# Mutations in an Antibody Fv Against a TrfB Domain Protein

The target is the TrfB transcriptional repressor protein domain-containing protein from *Pseudomonas aeruginosa*.

Target sequence: MTEEQFSALAELMRLRGGPGQDAARLVLVNGLKPTEAARQTGITPQAVNKTLSSCRRGIELAKRVFT

Starting antibody, heavy chain (H:) and light chain (L:), each numbered sequentially: VH: QVQLVQSGAEVKKPGASVKVSCKASGYTFTSYGMHWVRQAPGQGLEWMGTIFPIIGRTNYAQKFQGRVSMTRDTSTSTVYMELSSLRYEDTAVYYCARENVIDSDSSGYYSSFFLAYWGQGTLVTVSS VL: QSVLTQPASVSGSPGQSITISCTGTSSDVRGFGYVSWYQQHPGKAPKLMIYEVSKRPSGVSSRFSGSKSGNTASLTISGLQAEDEADYYCFSLINNTSVVFGGGTKLTVL

In silico complex, binder last:
Amino acid sequence: MTEEQFSALAELMRLRGGPGQDAARLVLVNGLKPTEAARQTGITPQAVNKTLSSCRRGIELAKRVFT
Amino acid sequence: QVQLVQSGAEVKKPGASVKVSCKASGYTFTSYGMHWVRQAPGQGLEWMGTIFPIIGRTNYAQKFQGRVSMTRDTSTSTVYMELSSLRYEDTAVYYCARENVIDSDSSGYYSSFFLAYWGQGTLVTVSS
Amino acid sequence: QSVLTQPASVSGSPGQSITISCTGTSSDVRGFGYVSWYQQHPGKAPKLMIYEVSKRPSGVSSRFSGSKSGNTASLTISGLQAEDEADYYCFSLINNTSVVFGGGTKLTVL
Repeated sequence: MTEEQFSALAELMRLRGGPGQDAARLVLVNGLKPTEAARQTGITPQAVNKTLSSCRRGIELAKRVFT
Repeated sequence: QVQLVQSGAEVKKPGASVKVSCKASGYTFTSYGMHWVRQAPGQGLEWMGTIFPIIGRTNYAQKFQGRVSMTRDTSTSTVYMELSSLRYEDTAVYYCARENVIDSDSSGYYSSFFLAYWGQGTLVTVSS
Repeated sequence: QSVLTQPASVSGSPGQSITISCTGTSSDVRGFGYVSWYQQHPGKAPKLMIYEVSKRPSGVSSRFSGSKSGNTASLTISGLQAEDEADYYCFSLINNTSVVFGGGTKLTVL
């Protein structure tokens, strides 16, 4: 996704910054693997995957708004 | 081919600072963390810290907190390690080493990493 | 002090097998499941010999093997040769964010 799309998603989900949001951006915008994003942000791969699951759920719910 | 080329040997006085560079080539610089490892004469390998190049985050060994600063320049694919308030005990060969990360778990819970690529080393001598 | 404990030295005769141990706490050696081993000859940078506990990089002799049991990883060198005389270090991620080398083992070939 683009940086603009990620910023919109982060605002919709009320993300407040921090390493979890940075890791999600690295994966969704920059195309890093979750394990590399965990390395680059200093959180666990499990924490990265939890944030990504929330982001993907947020995207799915947003799609339903437009159907 | 991956190549890490370090700056030349340095002689410093106690209390000074030293800045060692490590220029990377042959891979996507921003995709991998870079480690700094030193070895005093006759001693083992001592991990100093890691820099992660996209966001510039650093993780330092507790022993070096407050004396070490690691930076990078993505435009030249170069990392830097600066060690301040030098002591005689800081005489060592300083290595940069690139991490490799292998995701061995489809869930992303595990990260396998190792240091496959090393610079040639930079001797820093602290003497009066 | 290193949290990964290695013997200070080991020795063997040409053609024999030797094993170098690397022991930590239950989470340290397994540190997200993976240990790597490095060989260092005098005046040279370390060389990766084993990664992910037991995998060999291309160009490393099959005489080198790795294993793990509990909180102890092992490097085994079979068919010992004079050029195997070097220092050997284990390396692992500890506590999810920190990394450490073992203290190193000097291998002498008689």

Every structure and every binding outcome below is computed from a modeled interface, not measured.

## H:Phe52 to His with L:Asn96 to Tyr

H:Phe52 sits in CDR-H2 and lies against target Arg39 and Gln40. L:Asn96, in CDR-L3, has no lasting contact with the target. This design mutates both.

The design underperforms the baseline in silico by a wide margin, and the baseline stands. The model cannot place the variant reliably, so neither new side chain has contacts that can be trusted. His is smaller and more polar than Phe, which may weaken the contact with Arg39 and Gln40, but the paired light-chain mutation keeps the blame from being assigned.

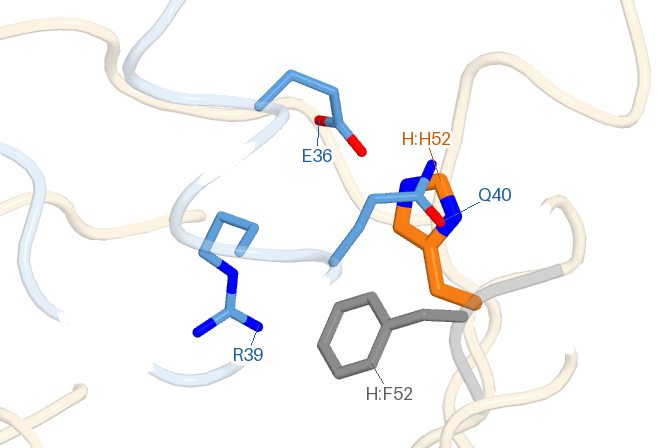
Close-up of H:Phe52 to His laid onto the earlier design's pose, with the old side chain gray, the new one orange, and target residues Glu36, Arg39 and Gln40 blue. These views use one predicted model apiece and draw its polar contacts as dashes; the discussion ignores those that don't recur across predictions.

## H:Phe52 to Ile with H:Asp103 to Ile

The same Phe, still lying against target Arg39 and Gln40, now becomes Ile. In CDR-H3, H:Asp103 touches target Thr35 only lightly, and it also becomes Ile.

The calculation strongly disfavors this design, and the baseline is kept. Again the model gives no dependable placement. Ile is nonpolar like Phe but smaller, so it may cover less of the Arg39 and Gln40 surface. The loss of charge at position 103 could contribute too, and the pair does not separate the two effects.

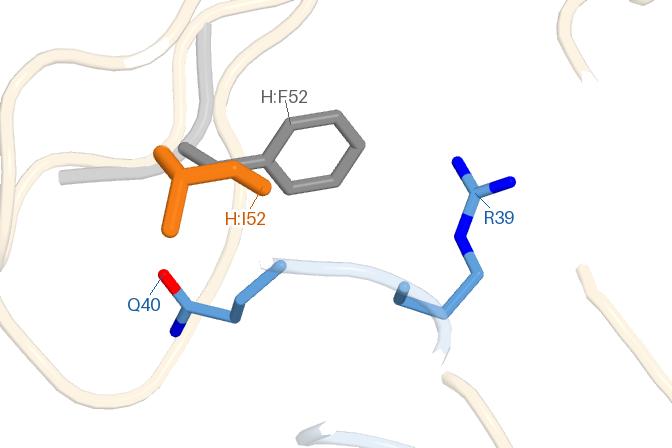
Close-up of H:Phe52 to Ile laid onto the earlier design's pose, with target residues Arg39 and Gln40.

## H:Ser31 to Tyr with H:Phe52 to Met

H:Ser31, in CDR-H1, only grazes target Gln40. It becomes Tyr, while H:Phe52 becomes Met.

By the score, this design is level with the baseline, which is retained. H:Met52 keeps the contact with both Arg39 and Gln40, and H:Tyr31 reaches target Leu32. Against that, H:Arg57 now sits near target Arg39, two like charges close together. Met is long and nonpolar, which may let it stand in for Phe here, although the Tyr mutation could be masking a cost.

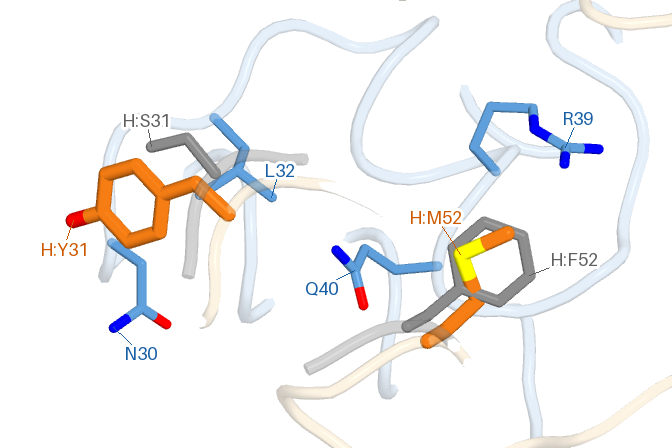
Close-up of H:Phe52 to Met and H:Ser31 to Tyr, with target residues Asn30, Leu32, Arg39 and Gln40.

## H:Gly56 to Asp with H:Tyr109 to Asp

H:Gly56, in CDR-H2, makes no lasting contact. H:Tyr109, in CDR-H3, lies against target Gln46. Both become Asp.

This design comes out ahead in the prediction and becomes the new baseline. H:Asp56 still has no lasting contact, and H:Asp109 only skims target Thr44 and Pro45. The gains appear elsewhere: the backbone of H:Ser31 hydrogen-bonds to Gln40, H:Val101 meets Glu36, and the H:Ser111 side chain hydrogen-bonds to the backbone of Thr35. The new Asp contacts do not explain the improvement directly, and the two mutations cannot be credited separately.

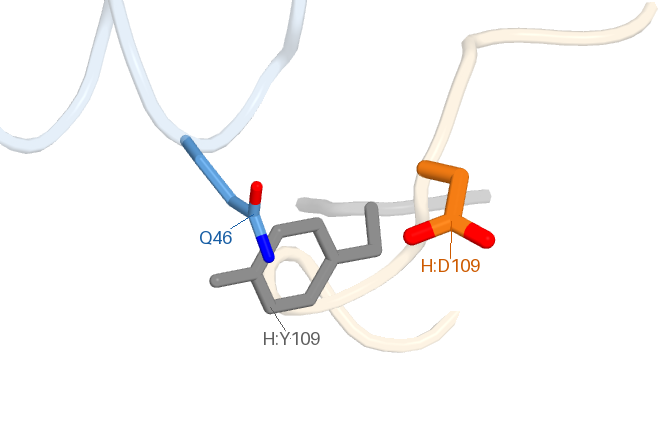
Close-up of H:Tyr109 to Asp, with the old binder laid onto the new pose and target residue Gln46 drawn.

## H:Ser106 to Asn with H:Tyr110 to Phe

Both residues belong to CDR-H3. H:Ser106 lightly touches target Pro45, Gln46 and Asn49, and H:Tyr110 lightly touches Pro45. They become Asn and Phe.

The prediction shows no meaningful difference, so the baseline remains. Both new side chains make only light contact with Pro45. Where the original contacts are this slight, modest changes in size and polarity may simply have little to act on.

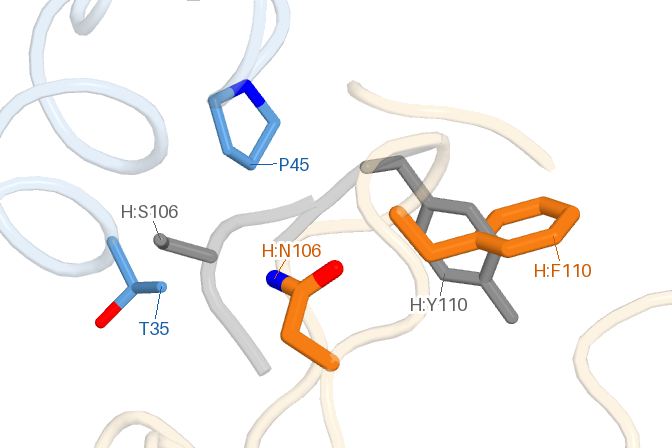
Close-up of H:Ser106 to Asn and H:Tyr110 to Phe, with the old binder laid onto the new pose and target residues Thr35 and Pro45 drawn.

## H:Ser106 to Tyr

Here H:Ser106 alone changes, from a small side chain with light contacts to a large aromatic one.

The score again finds the two designs about equal, and the mutation is not carried forward. H:Tyr106 has no lasting contact with the target, while the neighboring H:Tyr110 now lies against target Thr44. Added size at position 106 seems to gain nothing because the new side chain does not settle on the target.

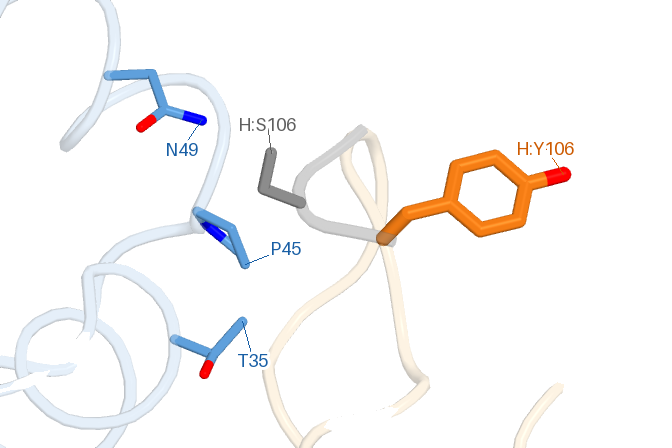
Close-up of H:Ser106 to Tyr, with target residues Thr35, Pro45 and Asn49.

## H:Ile55 to Thr with H:Arg57 to Lys

These are two CDR-H2 positions. H:Ile55 lies against target Thr41. The H:Arg57 side chain hydrogen-bonds to the backbone of Arg39 and Gln40 and also touches Thr41. They become Thr and Lys.

The design is predicted to bind more weakly, and the baseline holds. H:Thr55 only brushes Leu26 and Gln40. H:Lys57 keeps its hydrogen bond to the Gln40 backbone but loses the one to Arg39. The backbone hydrogen bond from H:Ser31 to Gln40 also disappears, and H:Glu99 comes near the like-charged Glu36. Lys preserves the positive charge, so charge alone may not be enough at position 57, though the Thr mutation could share the cost.

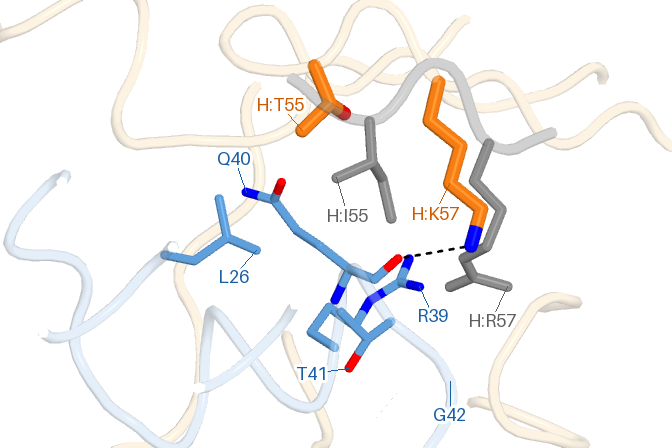
Close-up of H:Arg57 to Lys and H:Ile55 to Thr, with target residues Leu26, Arg39, Gln40, Thr41 and Gly42.

## H:Thr50 to Ser with H:Tyr110 to His

H:Thr50, at the start of CDR-H2, lightly touches target Arg39. H:Tyr110, in CDR-H3, lightly touches Pro45. They become Ser and His.

By the score this design is inferior, and the baseline is unchanged. H:Ser50 no longer has a lasting contact, H:His110 still only grazes Pro45, and the hydrogen bond from H:Ser111 to the Thr35 backbone is lost. Ser is slightly smaller than Thr, which may account for the lost touch on Arg39, but the pair leaves the main cause open.

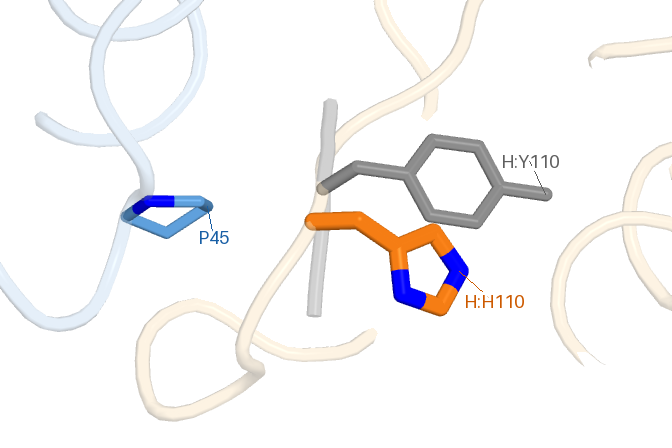
Close-up of H:Tyr110 to His, with target residue Pro45.

## H:Asp103 to Gln

In the current baseline, H:Asp103 hydrogen-bonds to target Thr35. This single CDR-H3 mutation replaces it with Gln, which is longer and uncharged.

The design outperforms the baseline in silico and replaces it. H:Gln103 itself only lightly touches target Lys33, but the whole pose shifts. H:Arg57 now forms a salt bridge with Asp22 and lies against Pro19, and H:Ile55 contacts Gln40 instead of Thr41. The hydrogen bonds from the H:Ser31 backbone to Gln40 and from H:Arg57 to the Arg39 backbone are lost. The new pairing of opposite charges at Asp22 is a likely source of the gain.

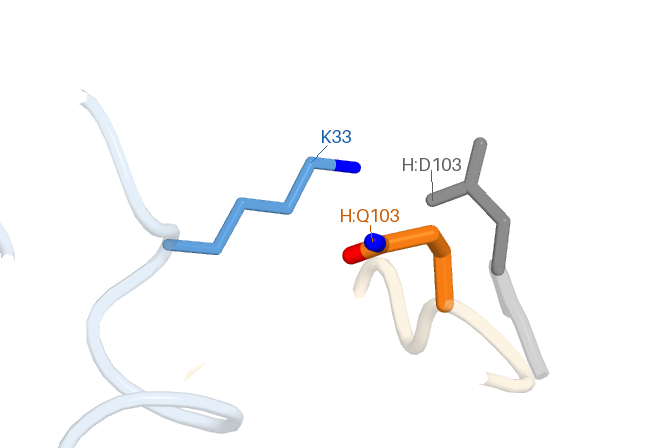
Close-up of H:Asp103 to Gln, with the old binder laid onto the new pose and target residue Lys33 drawn.

## H:Arg57 to Tyr

H:Arg57 now contacts target Pro19 and Thr41 and holds the salt bridge with Asp22. It becomes Tyr, large but uncharged.

The calculation disfavors the change, and the baseline stays. H:Tyr57 finds new neighbors in Gln40, Thr41 and Gly42, and the backbone of H:Asp109 gains a hydrogen bond to Thr35. However, H:Ile55 leaves Leu26 and Gln40 for Thr41, and H:Ser111 loses its contact with Glu36. Tyr cannot replace the positive charge facing Asp22, which probably outweighs the contacts it gains.

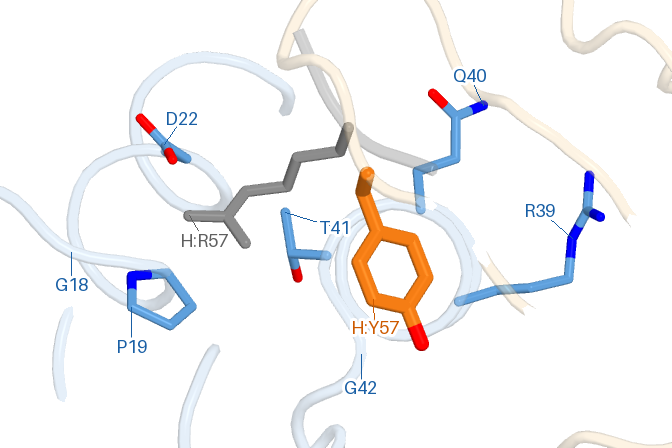
Close-up of H:Arg57 to Tyr, with target residues Gly18, Pro19, Asp22, Arg39, Gln40, Thr41 and Gly42.

## H:Phe52 to Leu

H:Phe52 still lies against target Arg39 and Gln40. Here it becomes Leu, with no other mutation.

The design falls far behind in the prediction, and Phe is retained. The model does not settle on a reliable placement. Because the mutation stands alone, the loss belongs to position 52. Leu keeps the nonpolar character but is smaller than Phe, so reduced coverage of Arg39 and Gln40 is a reasonable inference.

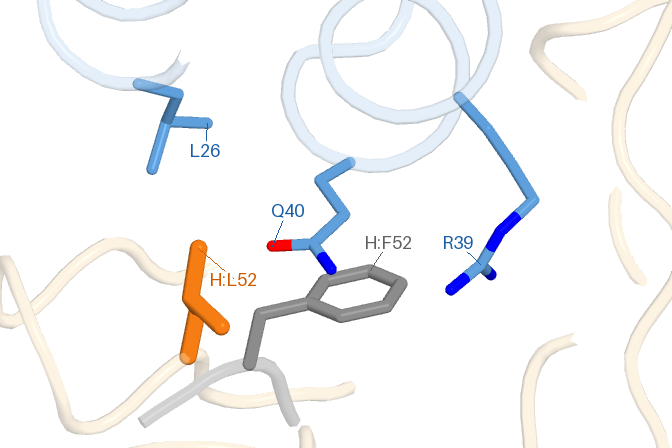
Close-up of H:Phe52 to Leu, with target residues Leu26, Arg39 and Gln40.

## H:Ile54 to Leu with L:Thr97 to Ile

H:Ile54, in CDR-H2, lies against target Leu26 and Asn30. L:Thr97, in CDR-L3, lightly touches Arg39 and Gly42. They become Leu and Ile.

The two designs are effectively tied by the score, and the baseline is kept. H:Leu54 touches the same two target residues more lightly, and L:Ile97 has no lasting contact. Ile and Leu are alike in size and polarity, which may explain the small effect at position 54.

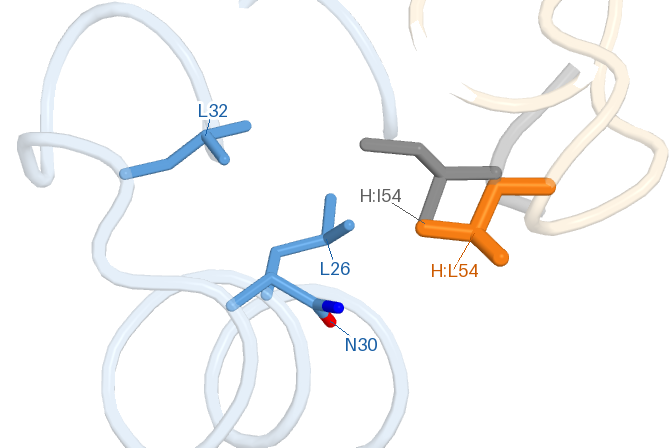
Close-up of H:Ile54 to Leu, with target residues Leu26, Asn30 and Leu32.

## H:Ser111 to Asn

H:Ser111, in CDR-H3, shares a backbone-to-backbone hydrogen bond with target Thr35 and lies against Glu36. It becomes Asn.

This design is predicted to bind more weakly than the baseline, which remains in place. H:Asn111 forms a hydrogen bond to Glu36, but the backbone link to Thr35 is gone, and H:Tyr110 loses its contact with Pro45. Asn is bulkier than Ser, and the extra size may disturb this close approach.

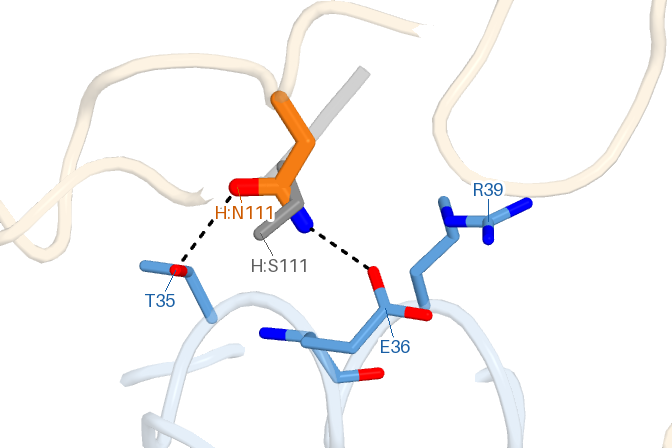
Close-up of H:Ser111 to Asn, with target residues Thr35, Glu36 and Arg39.

## H:Phe52 to Tyr

Position 52 changes again, this time to Tyr, which keeps the aromatic ring of Phe and adds a hydroxyl. The Phe it replaces contacts target Arg39 and Gln40.

The design comes out behind in the prediction, and Phe stays. H:Tyr52 hydrogen-bonds to Arg39 and still lies against Gln40, and H:Gln103 gains contact with Leu32. Meanwhile H:Ile54 loses Leu26 and H:Tyr110 loses Pro45. An aromatic ring is evidently not sufficient here, and the added polarity may be what suits the site less well.

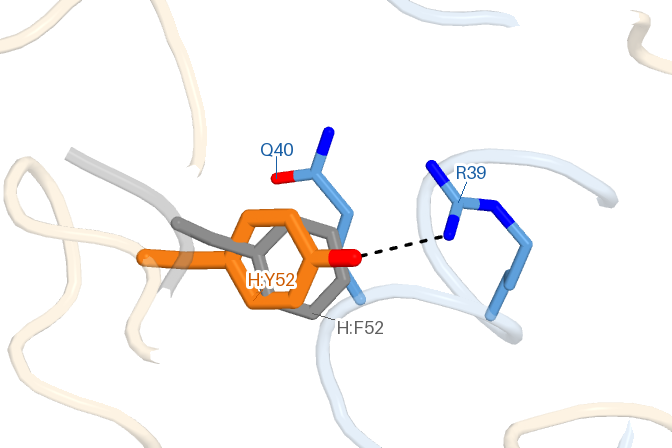
Close-up of H:Phe52 to Tyr, with target residues Arg39 and Gln40.

## H:Ile55 to Thr with H:Phe113 to Val

H:Ile55 now lies against target Leu26 and Gln40. H:Phe113, at the end of CDR-H3, lies against Arg39. They become Thr and Val.

The calculation favors this design, and it becomes the baseline. H:Thr55 contacts Asp22 and Leu26, while H:Val113 keeps its place against Arg39. H:Gln103 gains Leu32 and L:Leu93 gains Arg39, although H:Tyr110 loses Pro45 and H:Ser111 loses Glu36. Thr is more polar than Ile, which may suit a position beside Asp22, a contact missing when Thr was paired with H:Lys57. The credit is still shared with H:Val113.

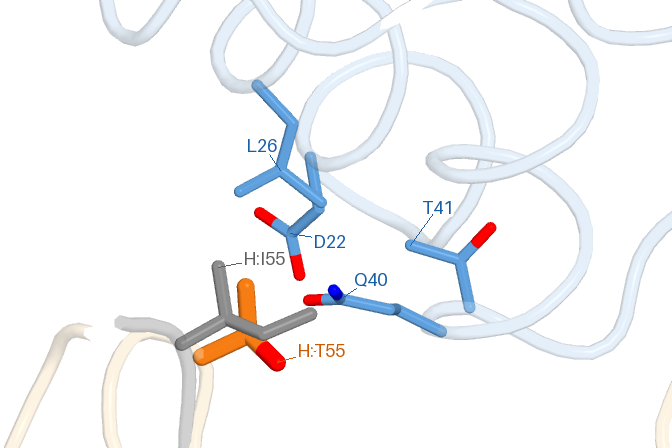
Close-up of H:Ile55 to Thr, with target residues Asp22, Leu26, Gln40 and Thr41.

## H:Asp105 to Tyr with L:Asn96 to Leu

H:Asp105, in CDR-H3, forms a salt bridge with target Lys33. L:Asn96 lightly touches Arg39 and Pro45. They become Tyr and Leu.

The design underperforms in silico, and the baseline is retained. H:Tyr105 only grazes Lys33, while L:Leu96 settles against Pro45. The likely cost is the lost charge pairing with Lys33, which the added light-chain contact does not appear to repay.

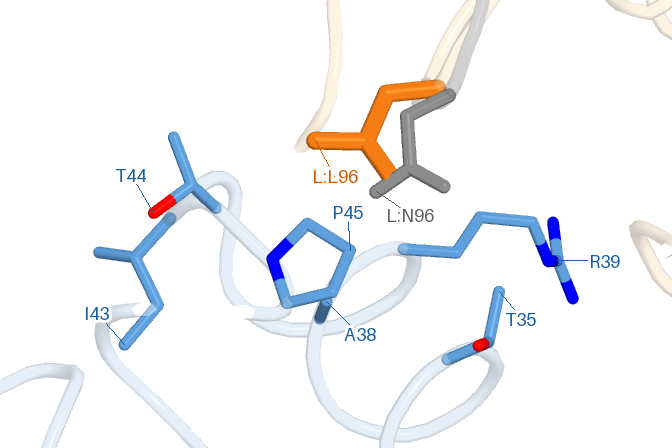
Close-up of L:Asn96 to Leu, with target residues Thr35, Ala38, Arg39, Ile43, Thr44 and Pro45.

## H:Ser106 to Asp

H:Ser106 now lightly touches target Thr35. It becomes Asp, which adds a negative charge.

The score barely separates this design from the baseline, which stays. H:Asp106 touches Thr35 just as lightly, and the backbone of the adjacent H:Ser107 gains a hydrogen bond to Thr35. The new charge has no reported partner on the target, consistent with its small effect.

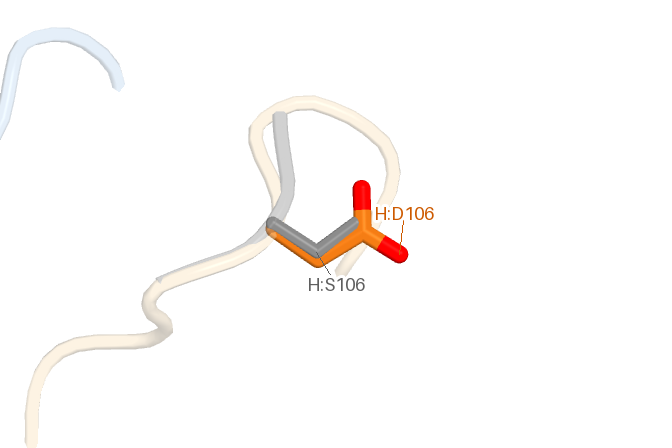
Close-up of H:Ser106 to Asp, with no target residue close enough to be drawn.

## H:Phe52 to Leu with H:Asp105 to Thr

This design combines Leu at position 52 with Thr in place of H:Asp105, the partner of target Lys33.

It is inferior by a large margin in the calculation, and the baseline is unchanged. H:Leu52 keeps Gln40 but loses Arg39, and H:Thr105 only brushes Lys33. New contacts from H:Pro53 to Gln40 and from L:Thr97 to Gly42 do not make up the difference. Lost size at 52 and lost charge at 105 may both contribute.

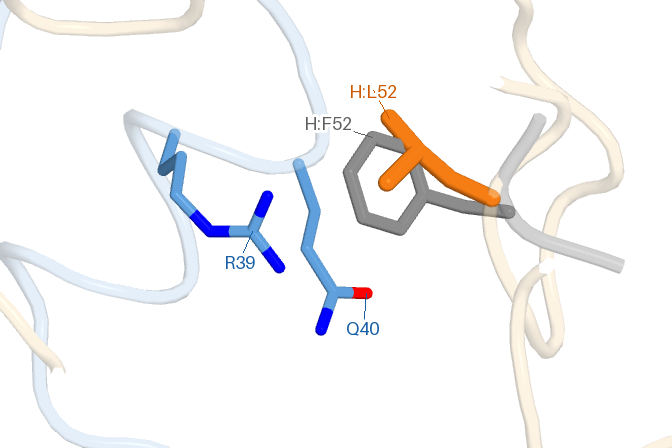
Close-up of H:Phe52 to Leu, with target residues Arg39 and Gln40.

## The Overall Best Design

The best design carries H:Thr55, H:Asp56, H:Gln103, H:Asp109 and H:Val113, with the light chain unchanged. It is predicted to bind far more tightly than the starting antibody, and its modeled interface is confident.

Best design: VH: QVQLVQSGAEVKKPGASVKVSCKASGYTFTSYGMHWVRQAPGQGLEWMGTIFPITDRTNYAQKFQGRVSMTRDTSTSTVYMELSSLRYEDTAVYYCARENVIQSDSSGDYSSVFLAYWGQGTLVTVSS VL: QSVLTQPASVSGSPGQSITISCTGTSSDVRGFGYVSWYQQHPGKAPKLMIYEVSKRPSGVSSRFSGSKSGNTASLTISGLQAEDEADYYCFSLINNTSVVFGGGTKLTVL

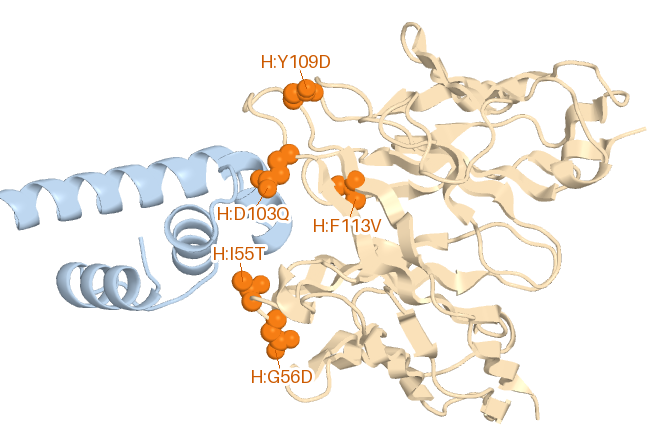
The whole final complex, with the target pale blue, the binder pale orange, and the side chains that differ from the start shown as orange spheres.

## What This Target Wants From a Binder

The predictions favor a large, nonpolar side chain at H:52, set against target Arg39 and Gln40. Phe is the best choice tried. Leu alone is far worse and Tyr alone is worse, while Met holds level in a paired design. Small or more polar replacements are best avoided.

Charge matters on both sides of the site. H:Arg57 pairs with Asp22, and neither Lys nor Tyr replaces it well, although Lys was tried only alongside another mutation. H:Asp105 pairs with Lys33, and both designs that remove its charge fall behind, each with a second mutation present. H:Glu99 forms a salt bridge with Arg39 but was never varied.

At H:103, Gln is favored over Asp, and in the best design it contacts Leu32, Lys33 and Glu36. At H:111, small Ser is preferred to Asn. Thr at H:55 is favored beside Asp22 when H:Arg57 is present, and Val at H:113 keeps contact with Arg39, but these two improvements arrived together. The same doubt covers Asp at H:56 and H:109.

H:106 tolerates Asn, Tyr and Asp with little predicted effect, so it offers little leverage. The predictions favor protecting the contacts with Arg39, Gln40, Asp22 and Lys33 before adding bulk at the edges.